Designing an antibody against a reactive intermediate/imine deaminase

A methionine in a surface loop is the landmark of this site on the target, a reactive intermediate/imine deaminase. Both chains of the starting antibody Fv meet it, amid loops rich in alanine, proline and leucine. Every structure and every effect on binding described here is computed by a predictive model, and none is measured.

Target sequence: MEFITATEAPAAIGPYSHAVVRNGLAYCSGALPLDPASMALVDGIEGQSEQVIKNMTAVLEAAGSSLNKVVKTTIFLSDMGDFPVVNRVYAAAFGEHKPARSTVQVAALPLGALIEIECIAEVE

Starting design: VH: EVQLVESGGGVVQPGGSLRLSCAASGFTFDLYLMSWIRQAPGKGLEWVSGIFPGSDKGYYRDSVKGRFTISRDNSRKTLYLQMNSLRAEDTAVYYCARPSDENPYSRNLAYWGQGTTVTVSS VL: DIVMTQTPLSLPVTPGEPASISCRSNQDLKDSNGDNMLEWYLQKPGQSPRLLIYKASTRASGVPDRFSGSGAGTDFTLRISRVEAEDVGVYYCMQSRQLPFTFGQGTKVDIK

Computed backbone of the complex, before any changes:
């Protein structure tokens, strides 16, 4: 079992790893839309969606994976009304790759984030 | 009772090194953002560095990047600041600080140590 | 970096009278929750700083209710409704919206 820390992603803000690799899979912690240098949430749902995917990509790369190896995503939203914006940003980032996906609205996200995405990906 | 006790200050020549320690007790150390703040003689407060819970990644003000390294040892409940290539402008009282509660997202500075003095002079 | 500007830098006071200190940032301090990430600290002579107010208006534990914070966005005020002799010291605002956290220059409150 390998515990992953991605230097290009925001520092973990609790007792967890960015990802855990086991049996050829990376189990990634939910990515928050923090700027890695300032540790501030970026403004607005479009910017947050872009930043979450950047942060998730950094974790995947540190684990020896990439967006095109993602098998499952789970999208957490503070407001389901944001889904159309999130879906556009997500589609642009994943392109022709289509992981299994869940999208749910939650009561709150850390730091008042509008979006969080976790994923599971293959590691070769 | 929450306690933070800094140590490791002293007098050092420019270009020298010091390692500051902050011994923590009375709380679950590894759940908190920990910060170093300094105050030069007769001057205001200046945030120097911070380290989030469960992480080895330190954050720094620009003037100390590359010279200072923050770290934590959760088993010893101790925060460290390794200071290299010290300059006269690093002369200050150095405090460690902790947020008000166990919320891992708290960013205030509710508990402070008494400080340790670093003097950089020829 | 976010720049925090305090006014006045020196504030002579008479005990029993109200006092106010202003803090202005060059960037919006409101986070996605609507919280204003602004703190006030008091450093009494010869002591470590003490947290008074966080999230612009929430009093820290054990802080007397004569201290109150207000403001939003870029403009913030600390008020002391009735100054006491023990309130002398240097008051600092700090933003915690983003790293690096940054303080104002300080306001020295002293008895006339």
């Amino acid at each position: 079992m390998e515990f992953i820390t991605a230097t290009e992603a925001p520092a973990a803000i609790g007792p967890y790893s960015h990802a855990v690799v086991r049996n050829g899979l990376a189990y990634c912690s939910g990515a928050l839309p923090l700027d890695p240098a300032s540790m501030a949430l970026v403004d607005g749902i479009e910017g947050q969606s872009e930043q979450v995917i950047k942060n998730m990509t950094a974790v995947l790369e540190a684990a020896g994976s990439s967006l095109n190896k993602v098998v499952k995503t789970t999208i957490f939203l503070s407001d389901m009304g944001d889904f159309p914006v999130v879906n556009r940003v997500y589609a642009a980032a994943f392109g022709e790759h289509k992981p299994a996906r869940s999208t749910v609205q939650v009561a709150a996200l850390p730091l008042g984030a509008l979006i969080e995405i976790e994923c599971i990906a293959e590691v070769e | 009772e929450v306690q933070l006790v800094e140590s490791g200050g002293g007098v050092v020549q420019p270009g020298g090194s010091l390692r500051l320690s902050c011994a923590a007790s009375g709380f679950t150390f590894d759940l908190y953002l920990m910060s170093w703040i300094r105050q030069a003689p007769g001057k205001g407060l200046e945030w120097v560095s911070g380290i989030f819970p469960g992480s080895d990644k330190g954050y720094y003000r620009d003037s100390v990047k590359g010279r200072f390294t923050i770290s934590r040892d959760n088993s010893r409940k101790t925060l460290y600041l390794q200071m290299n290539s010290l300059r006269a402008e690093d002369t200050a009282v150095y405090y460690c600080a902790r947020p008000s509660d166990e919320n891992p997202y708290s960013r205030n500075l509710a508990y402070w140590g008494q400080g340790t003095t670093v003097t950089v002079s020829s | 970096d976010i720049v925090m500007t305090q006014t006045p830098l020196s504030l002579p006071v008479t005990p029993g009278e109200p006092a106010s200190i202003s803090c202005r940032s060059n960037q919006d301090l409101k986070d996605s929750n609507g919280d204003n990430m602004l703190e006030w600290y008091l450093q009494k002579p010869g002591q470590s700083p003490r947290l008074l107010i966080y999230k612009a208006s929430t009093r820290a534990s054990g802080v007397p209710d004569r201290f109150s914070g207000s403001g939003a966005g870029t403009d913030f005020t600390l008020r002391i409704s009735r100054v006491e002799a023990e309130d002398v010291g240097v008051y600092y605002c700090m933003q915690s919206r983003q790293l690096p956290f940054t303080f104002g220059q300080g306001t020295k409150v002293d008895i006339k």

Numbering runs sequentially along each chain and follows no antibody scheme. The landmark is the target's Met39. Heavy-chain Phe52 and Tyr59 and light-chain Leu99 rest against it, and heavy-chain Arg107 hydrogen-bonds to its backbone. Nearby, heavy-chain CDR-H2 lies along target Ala11 to Gly14, and heavy-chain Tyr105 reaches target Ile13, Pro110 and Leu111. Each variant is built on the running best, initially this design, and compared with it.

Adding light-chain Q98S+L99Y is predicted to make binding much weaker. In the starting CDR-L3, Gln98 only grazes target Ser38 and Ala40, while Leu99 packs against target Ser38 and Met39 and shares a backbone hydrogen bond with Ser38. The variant has no reliable pose, so its contacts cannot be read. A bulky phenol may suit this spot less well than leucine, but the two substitutions cannot be separated.

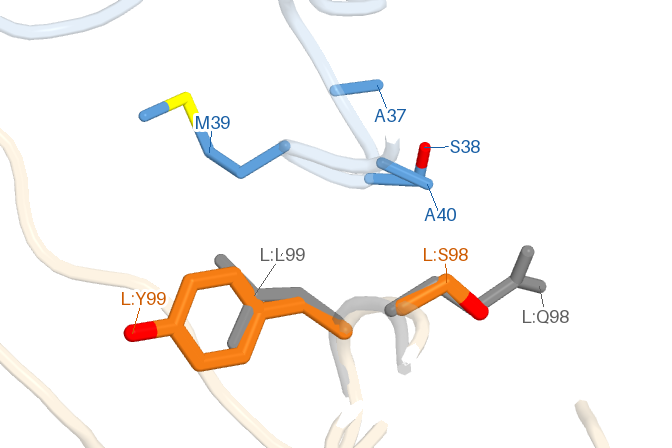
Light-chain Q98S+L99Y beside target Ser38, Met39 and Ala40, with old side chains in gray, new ones in orange and target residues in blue. Only one of the repeated predictions is pictured each time, with dashes for its possible hydrogen bonds; the discussion ignores those that don't recur across predictions.

Heavy-chain S55T+light-chain L99Y is flagged as probably far looser than the running best. Heavy-chain Ser55 sits against target Ala11, where threonine would add a methyl branch, and the light-chain leucine beside target Met39 is again replaced. The model cannot place the antibody with confidence. The recurrence casts suspicion on L99Y, though it has company both times.

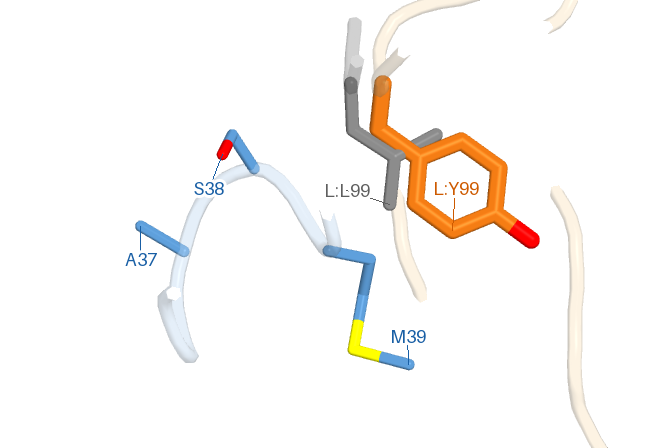
Light-chain L99Y near target Ala37, Ser38 and Met39.

The prediction for heavy-chain R107Y suggests much poorer binding to the target. Arg107, in CDR-H3, hydrogen-bonds to the backbone of target Met39, and with tyrosine there no dependable pose emerges. This substitution stands alone, so the loss belongs to it. Arginine's long, flexible arm ends in hydrogen-bond donors well suited to a backbone carbonyl, and a rigid ring probably cannot reproduce that reach.

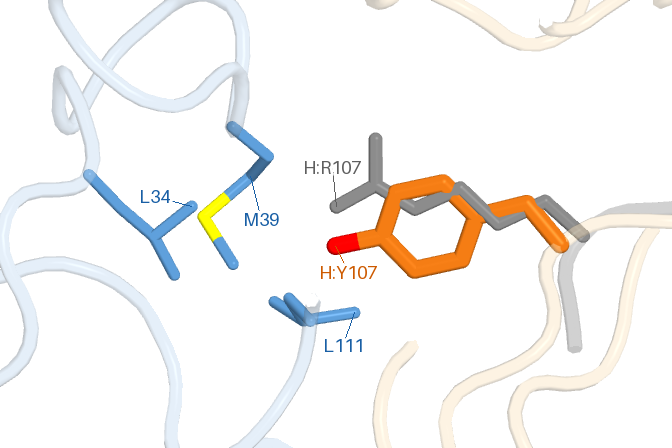
Heavy-chain R107Y near target Leu34, Met39 and Leu111.

Benchmarked against the running best, the heavy-chain F52Y+light-chain Q98R+L99T variant ranks far lower for predicted binding. Heavy-chain Phe52 lies on a nonpolar patch formed by target Ala11, Ile13 and Met39. The variant adds a hydroxyl to that ring, puts a charge near target Ala40 and shortens the light-chain residue beside target Met39. Disturbing the methionine's cover from both sides could be the trouble, but the pose is too uncertain to tell.

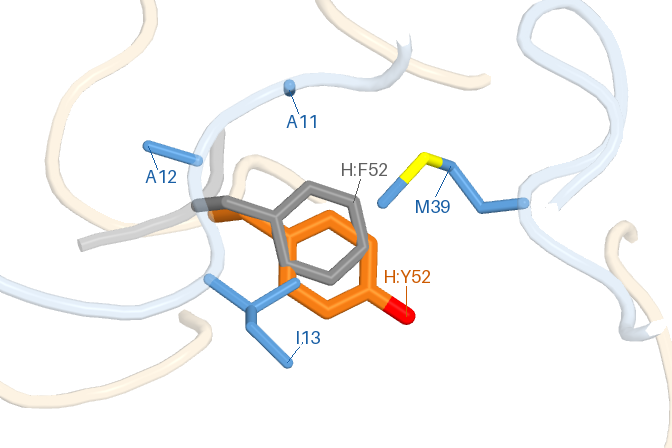
Heavy-chain F52Y near target Ala11, Ala12, Ile13 and Met39.

Light-chain D31L is expected to make the antibody bind the target far better. Asp31, in CDR-L1, has no lasting contact with the target, whereas leucine settles against target Leu41 and Leu111. A carboxylate is costly to strip of water beside two leucines, so a hydrocarbon side chain plausibly turns unused surface into useful packing. Other contacts appear too: heavy-chain Tyr105 with target Leu32, heavy-chain Arg107 with target Leu111, and light-chain Ser32 with target Leu114. Heavy-chain Phe52 loses touch with target Ala11. This variant becomes the running best.

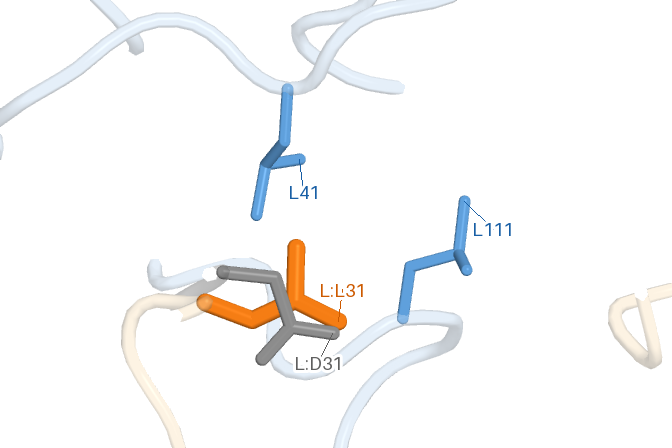
Light-chain D31L beside target Leu41 and Leu111.

Introducing heavy-chain F52K+K57E should, by the model's estimate, make binding much weaker. In the running best, Phe52 contacts target Ile13 and Met39, and Lys57 leans on target Ala11. Neither replacement can be located reliably. Putting a charge on a hydrophobic patch is a likely cost, though the charge reversal at heavy-chain position 57 may also contribute.

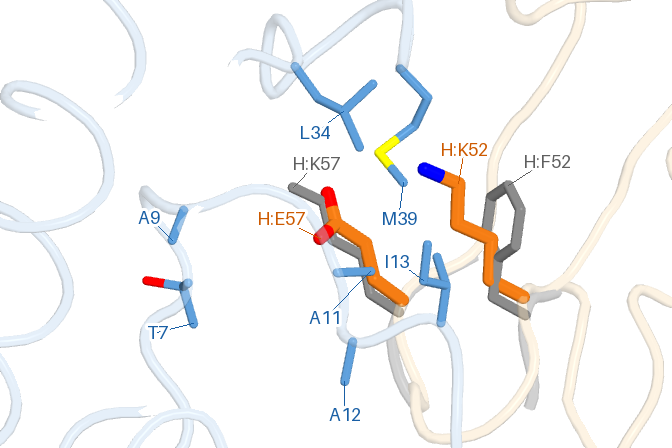
Heavy-chain F52K+K57E laid onto the earlier design's pose, near target Thr7, Ala11, Ile13 and Met39.

Heavy-chain Y105E+S106E comes out as probably tighter than the running best. Tyr105 spreads over target Ile13, Leu32, Pro110 and Leu111. Glu105 keeps only Leu111, but both packs against it and hydrogen-bonds to its backbone. Neither serine nor glutamate at heavy-chain position 106 holds a contact. CDR-H2 also adjusts: heavy-chain Gly54 gains a backbone hydrogen bond to target Ala12 as heavy-chain Pro53 loses one to target Gly14, and heavy-chain Phe52 and Ser55 take over from Lys57 against target Ala11. The new bonds may offset the lost ring, but neither glutamate can claim the gain alone. Both are carried forward.

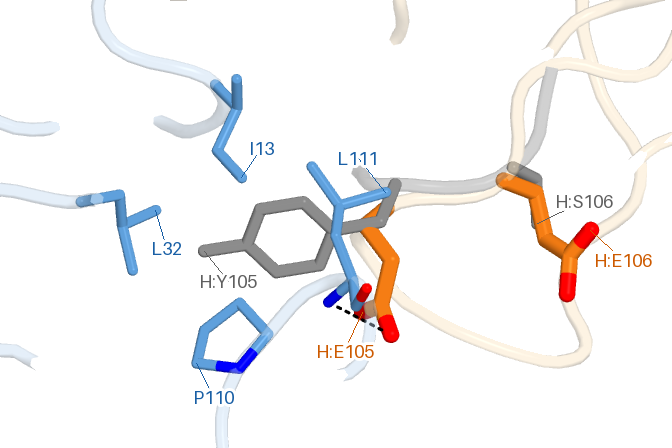
Heavy-chain Y105E+S106E near target Ile13, Leu32, Pro110 and Leu111.

Modelling light-chain S32T suggests poorer binding to the target. Ser32 hydrogen-bonds to Gln48, on a target helix, and touches target Leu114. Threonine keeps the Leu114 contact but bonds to the backbone of target Gly112 instead. The extra methyl seems to redirect the hydroxyl toward a less useful partner, so even a conservative substitution can carry a cost. Serine stays.

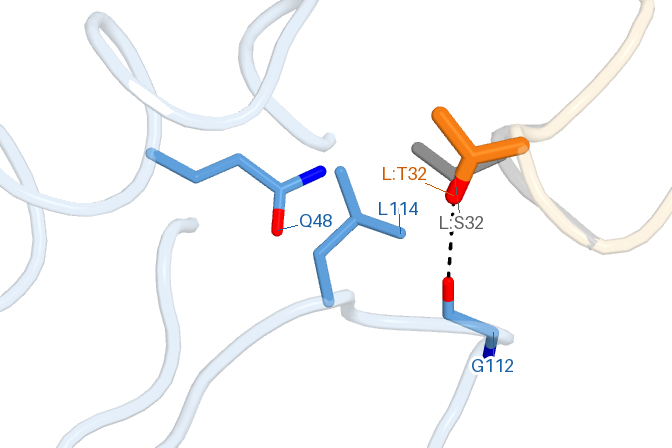
Light-chain S32T near target Gln48, Gly112 and Leu114.

Set against the running best, the heavy-chain L33M variant ranks about equally for predicted binding. Neither side chain at this CDR-H1 position makes steady contact with the target, which probably explains why exchanging one hydrophobic residue for another matters little. Leucine is retained.

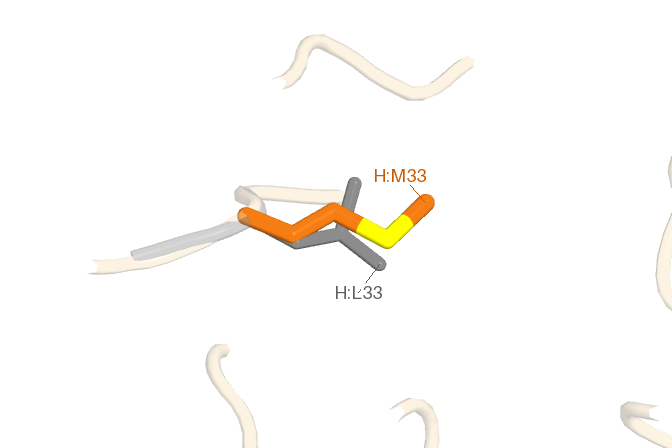
Heavy-chain L33M, with no target residue close enough to be drawn.

With heavy-chain S100T, the antibody is expected to bind the target much as before. This CDR-H3 position stays clear of the target with either residue. Heavy-chain Pro104 picks up target Ile13 and Leu111, while heavy-chain Gly54 loses its bond to target Ala12 and heavy-chain Arg107 its contact with Leu111. These indirect changes may cancel, and the running best stands.

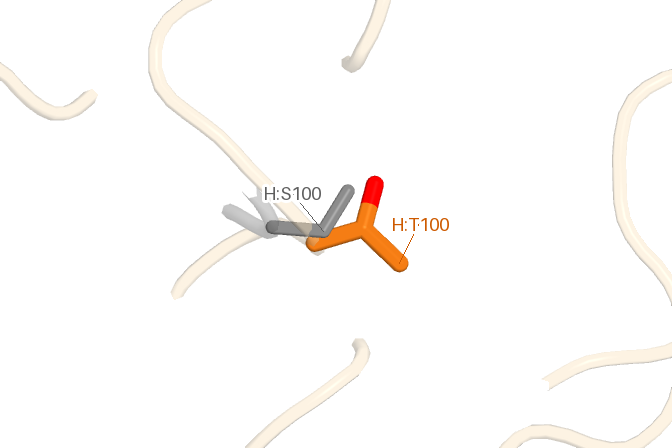
Heavy-chain S100T, with no target residue near enough to appear.

Adding heavy-chain F52R+S55E is predicted to weaken binding sharply. Phe52 covers target Ala11, Ile13 and Met39, and Ser55 touches Ala11. Their replacements bring long, charged side chains to a surface with no countercharge, and no credible pose results. Every variant that replaces Phe52 has fared badly, which hints that the plain ring matters, although it has never been changed alone.

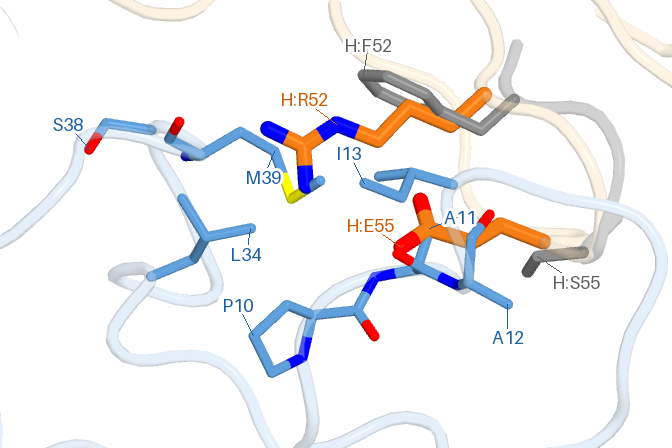
Heavy-chain F52R+S55E laid onto the earlier design's pose, near target Ala11, Ala12, Ile13 and Met39.

Heavy-chain S100N+E105Y is probably indistinguishable from the running best. Asn100, like serine, makes no steady contact. The restored Tyr105 gives up the hydrogen bond to target Leu111 and packs on target Ile13, Pro110 and Leu111. The CDR-H2 backbone bond returns from target Ala12 to Gly14, heavy-chain Phe52 leaves target Ala11, and light-chain Leu31 leaves target Leu41. Tyrosine and glutamate thus look like comparable options, and the earlier gain may owe something to heavy-chain Glu106, which is still present. Neither substitution is kept.

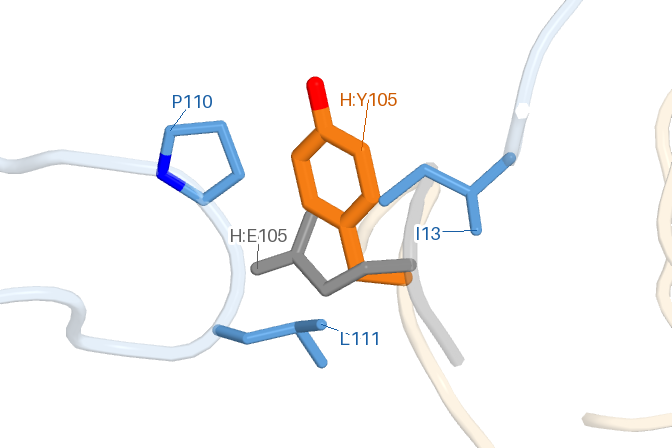
Heavy-chain E105Y beside target Ile13, Pro110 and Leu111.

The calculation for heavy-chain S55G+S100T+light-chain K30R suggests better binding to the target. Glycine gives up the contact of heavy-chain Ser55 with target Ala11, and neighboring heavy-chain Asp56 now reaches target Thr5. The other two positions have no steady target contact before or after. Glycine's backbone freedom may let CDR-H2 settle more comfortably, and S100T was neutral by itself, but the contacts do not establish the cause. All three substitutions enter the running best.

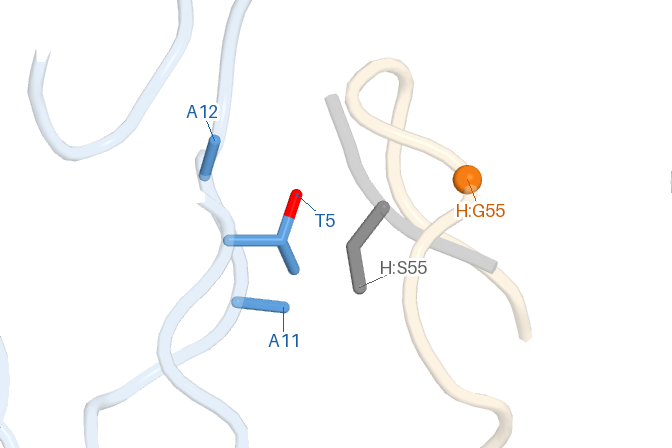
Heavy-chain S55G near target Thr5, Ala11 and Ala12.

Compared with the running best, the light-chain L31M variant ranks about level for predicted binding. Methionine contacts target Leu41 and Leu111 just as leucine does. The patch appears to want a medium-sized hydrophobic side chain without insisting on its shape. Leucine remains.

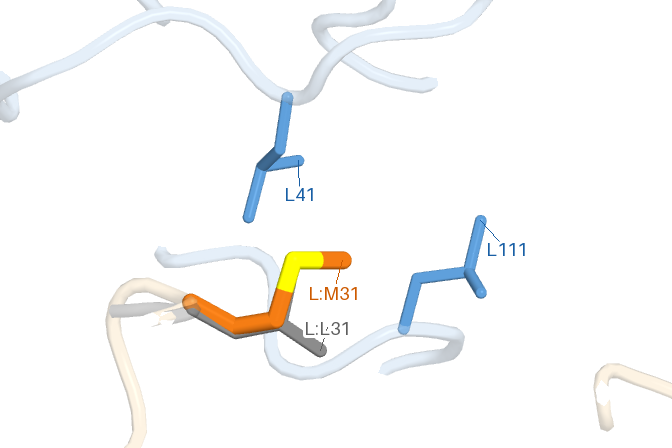
Light-chain L31M beside target Leu41 and Leu111.

Heavy-chain P104I+light-chain R97K+L99Y is expected to make the antibody bind the target far worse. Heavy-chain Ile104 packs on target Ile13 and Pro110, where proline only brushes Ile13. Light-chain Arg97 lies against target Leu41, hydrogen-bonds to its backbone and forms a salt bridge with target Asp43. Lysine loses all of this and merely skims target Met39 and Ala40. Light-chain Tyr99 keeps leucine's contacts, so tyrosine can be accommodated here. Light-chain Leu31, however, comes away from target Leu41 and Leu111, and heavy-chain Phe52 from target Ala11. Losing arginine's forked head, which can serve two partners at once, is a plausible cause, though not an isolated one. The variant is dropped.

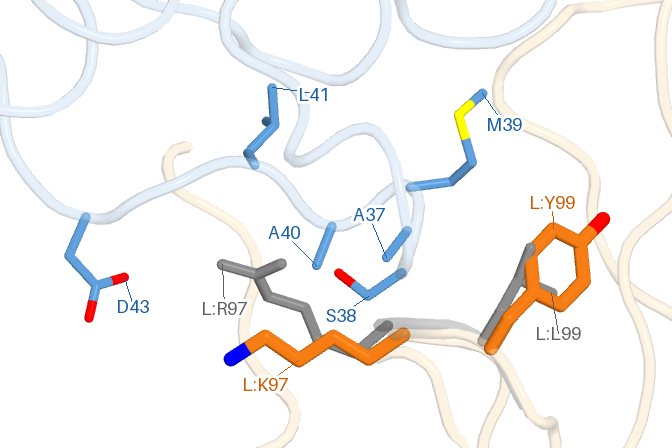
Light-chain R97K+L99Y near target Ser38, Met39, Ala40, Leu41 and Asp43.

The best design overall therefore carries heavy-chain S55G+S100T+Y105E+S106E and light-chain K30R+D31L. It has a confidently modelled interface and is predicted to bind far better than the start.

Final design: VH: EVQLVESGGGVVQPGGSLRLSCAASGFTFDLYLMSWIRQAPGKGLEWVSGIFPGGDKGYYRDSVKGRFTISRDNSRKTLYLQMNSLRAEDTAVYYCARPTDENPEERNLAYWGQGTTVTVSS VL: DIVMTQTPLSLPVTPGEPASISCRSNQDLRLSNGDNMLEWYLQKPGQSPRLLIYKASTRASGVPDRFSGSGAGTDFTLRISRVEAEDVGVYYCMQSRQLPFTFGQGTKVDIK

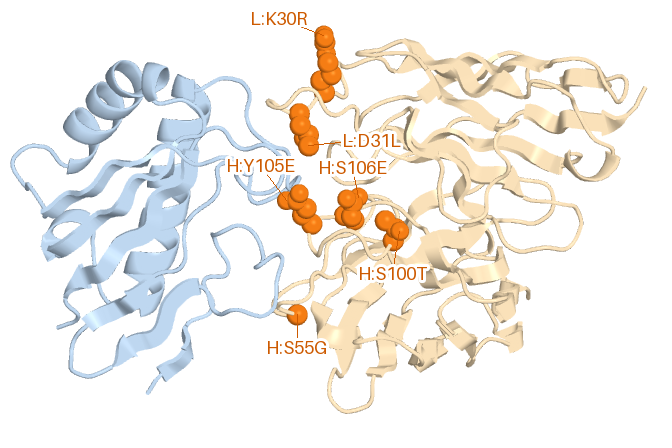
The whole final complex, with the target in pale blue, the antibody in pale orange and side chains that differ from the start as orange spheres.

For this target, the predictions favor hydrophobic cover for its nonpolar loops, secured by hydrogen bonds to their backbone. The clearest gain comes from leucine at light-chain position 31, against target Leu41 and Leu111, where methionine serves about equally. Around target Met39 they favor keeping heavy-chain Phe52, Tyr59 and Arg107 and light-chain Leu99, although only Arg107 is tested alone and Tyr59 is never varied. At the polar rim they favor a small hydroxyl, light-chain Ser32, for target Gln48 and, less certainly, light-chain Arg97 for target Asp43. Heavy-chain position 105 accepts glutamate or tyrosine beside target Leu111, and heavy-chain position 55 appears best kept small.

The predictions argue against aspartate at light-chain position 31, threonine at light-chain position 32 and tyrosine at heavy-chain position 107. On the evidence of combined substitutions only, they also discourage charged residues facing target Ala11 and Ile13, and tyrosine at light-chain position 99.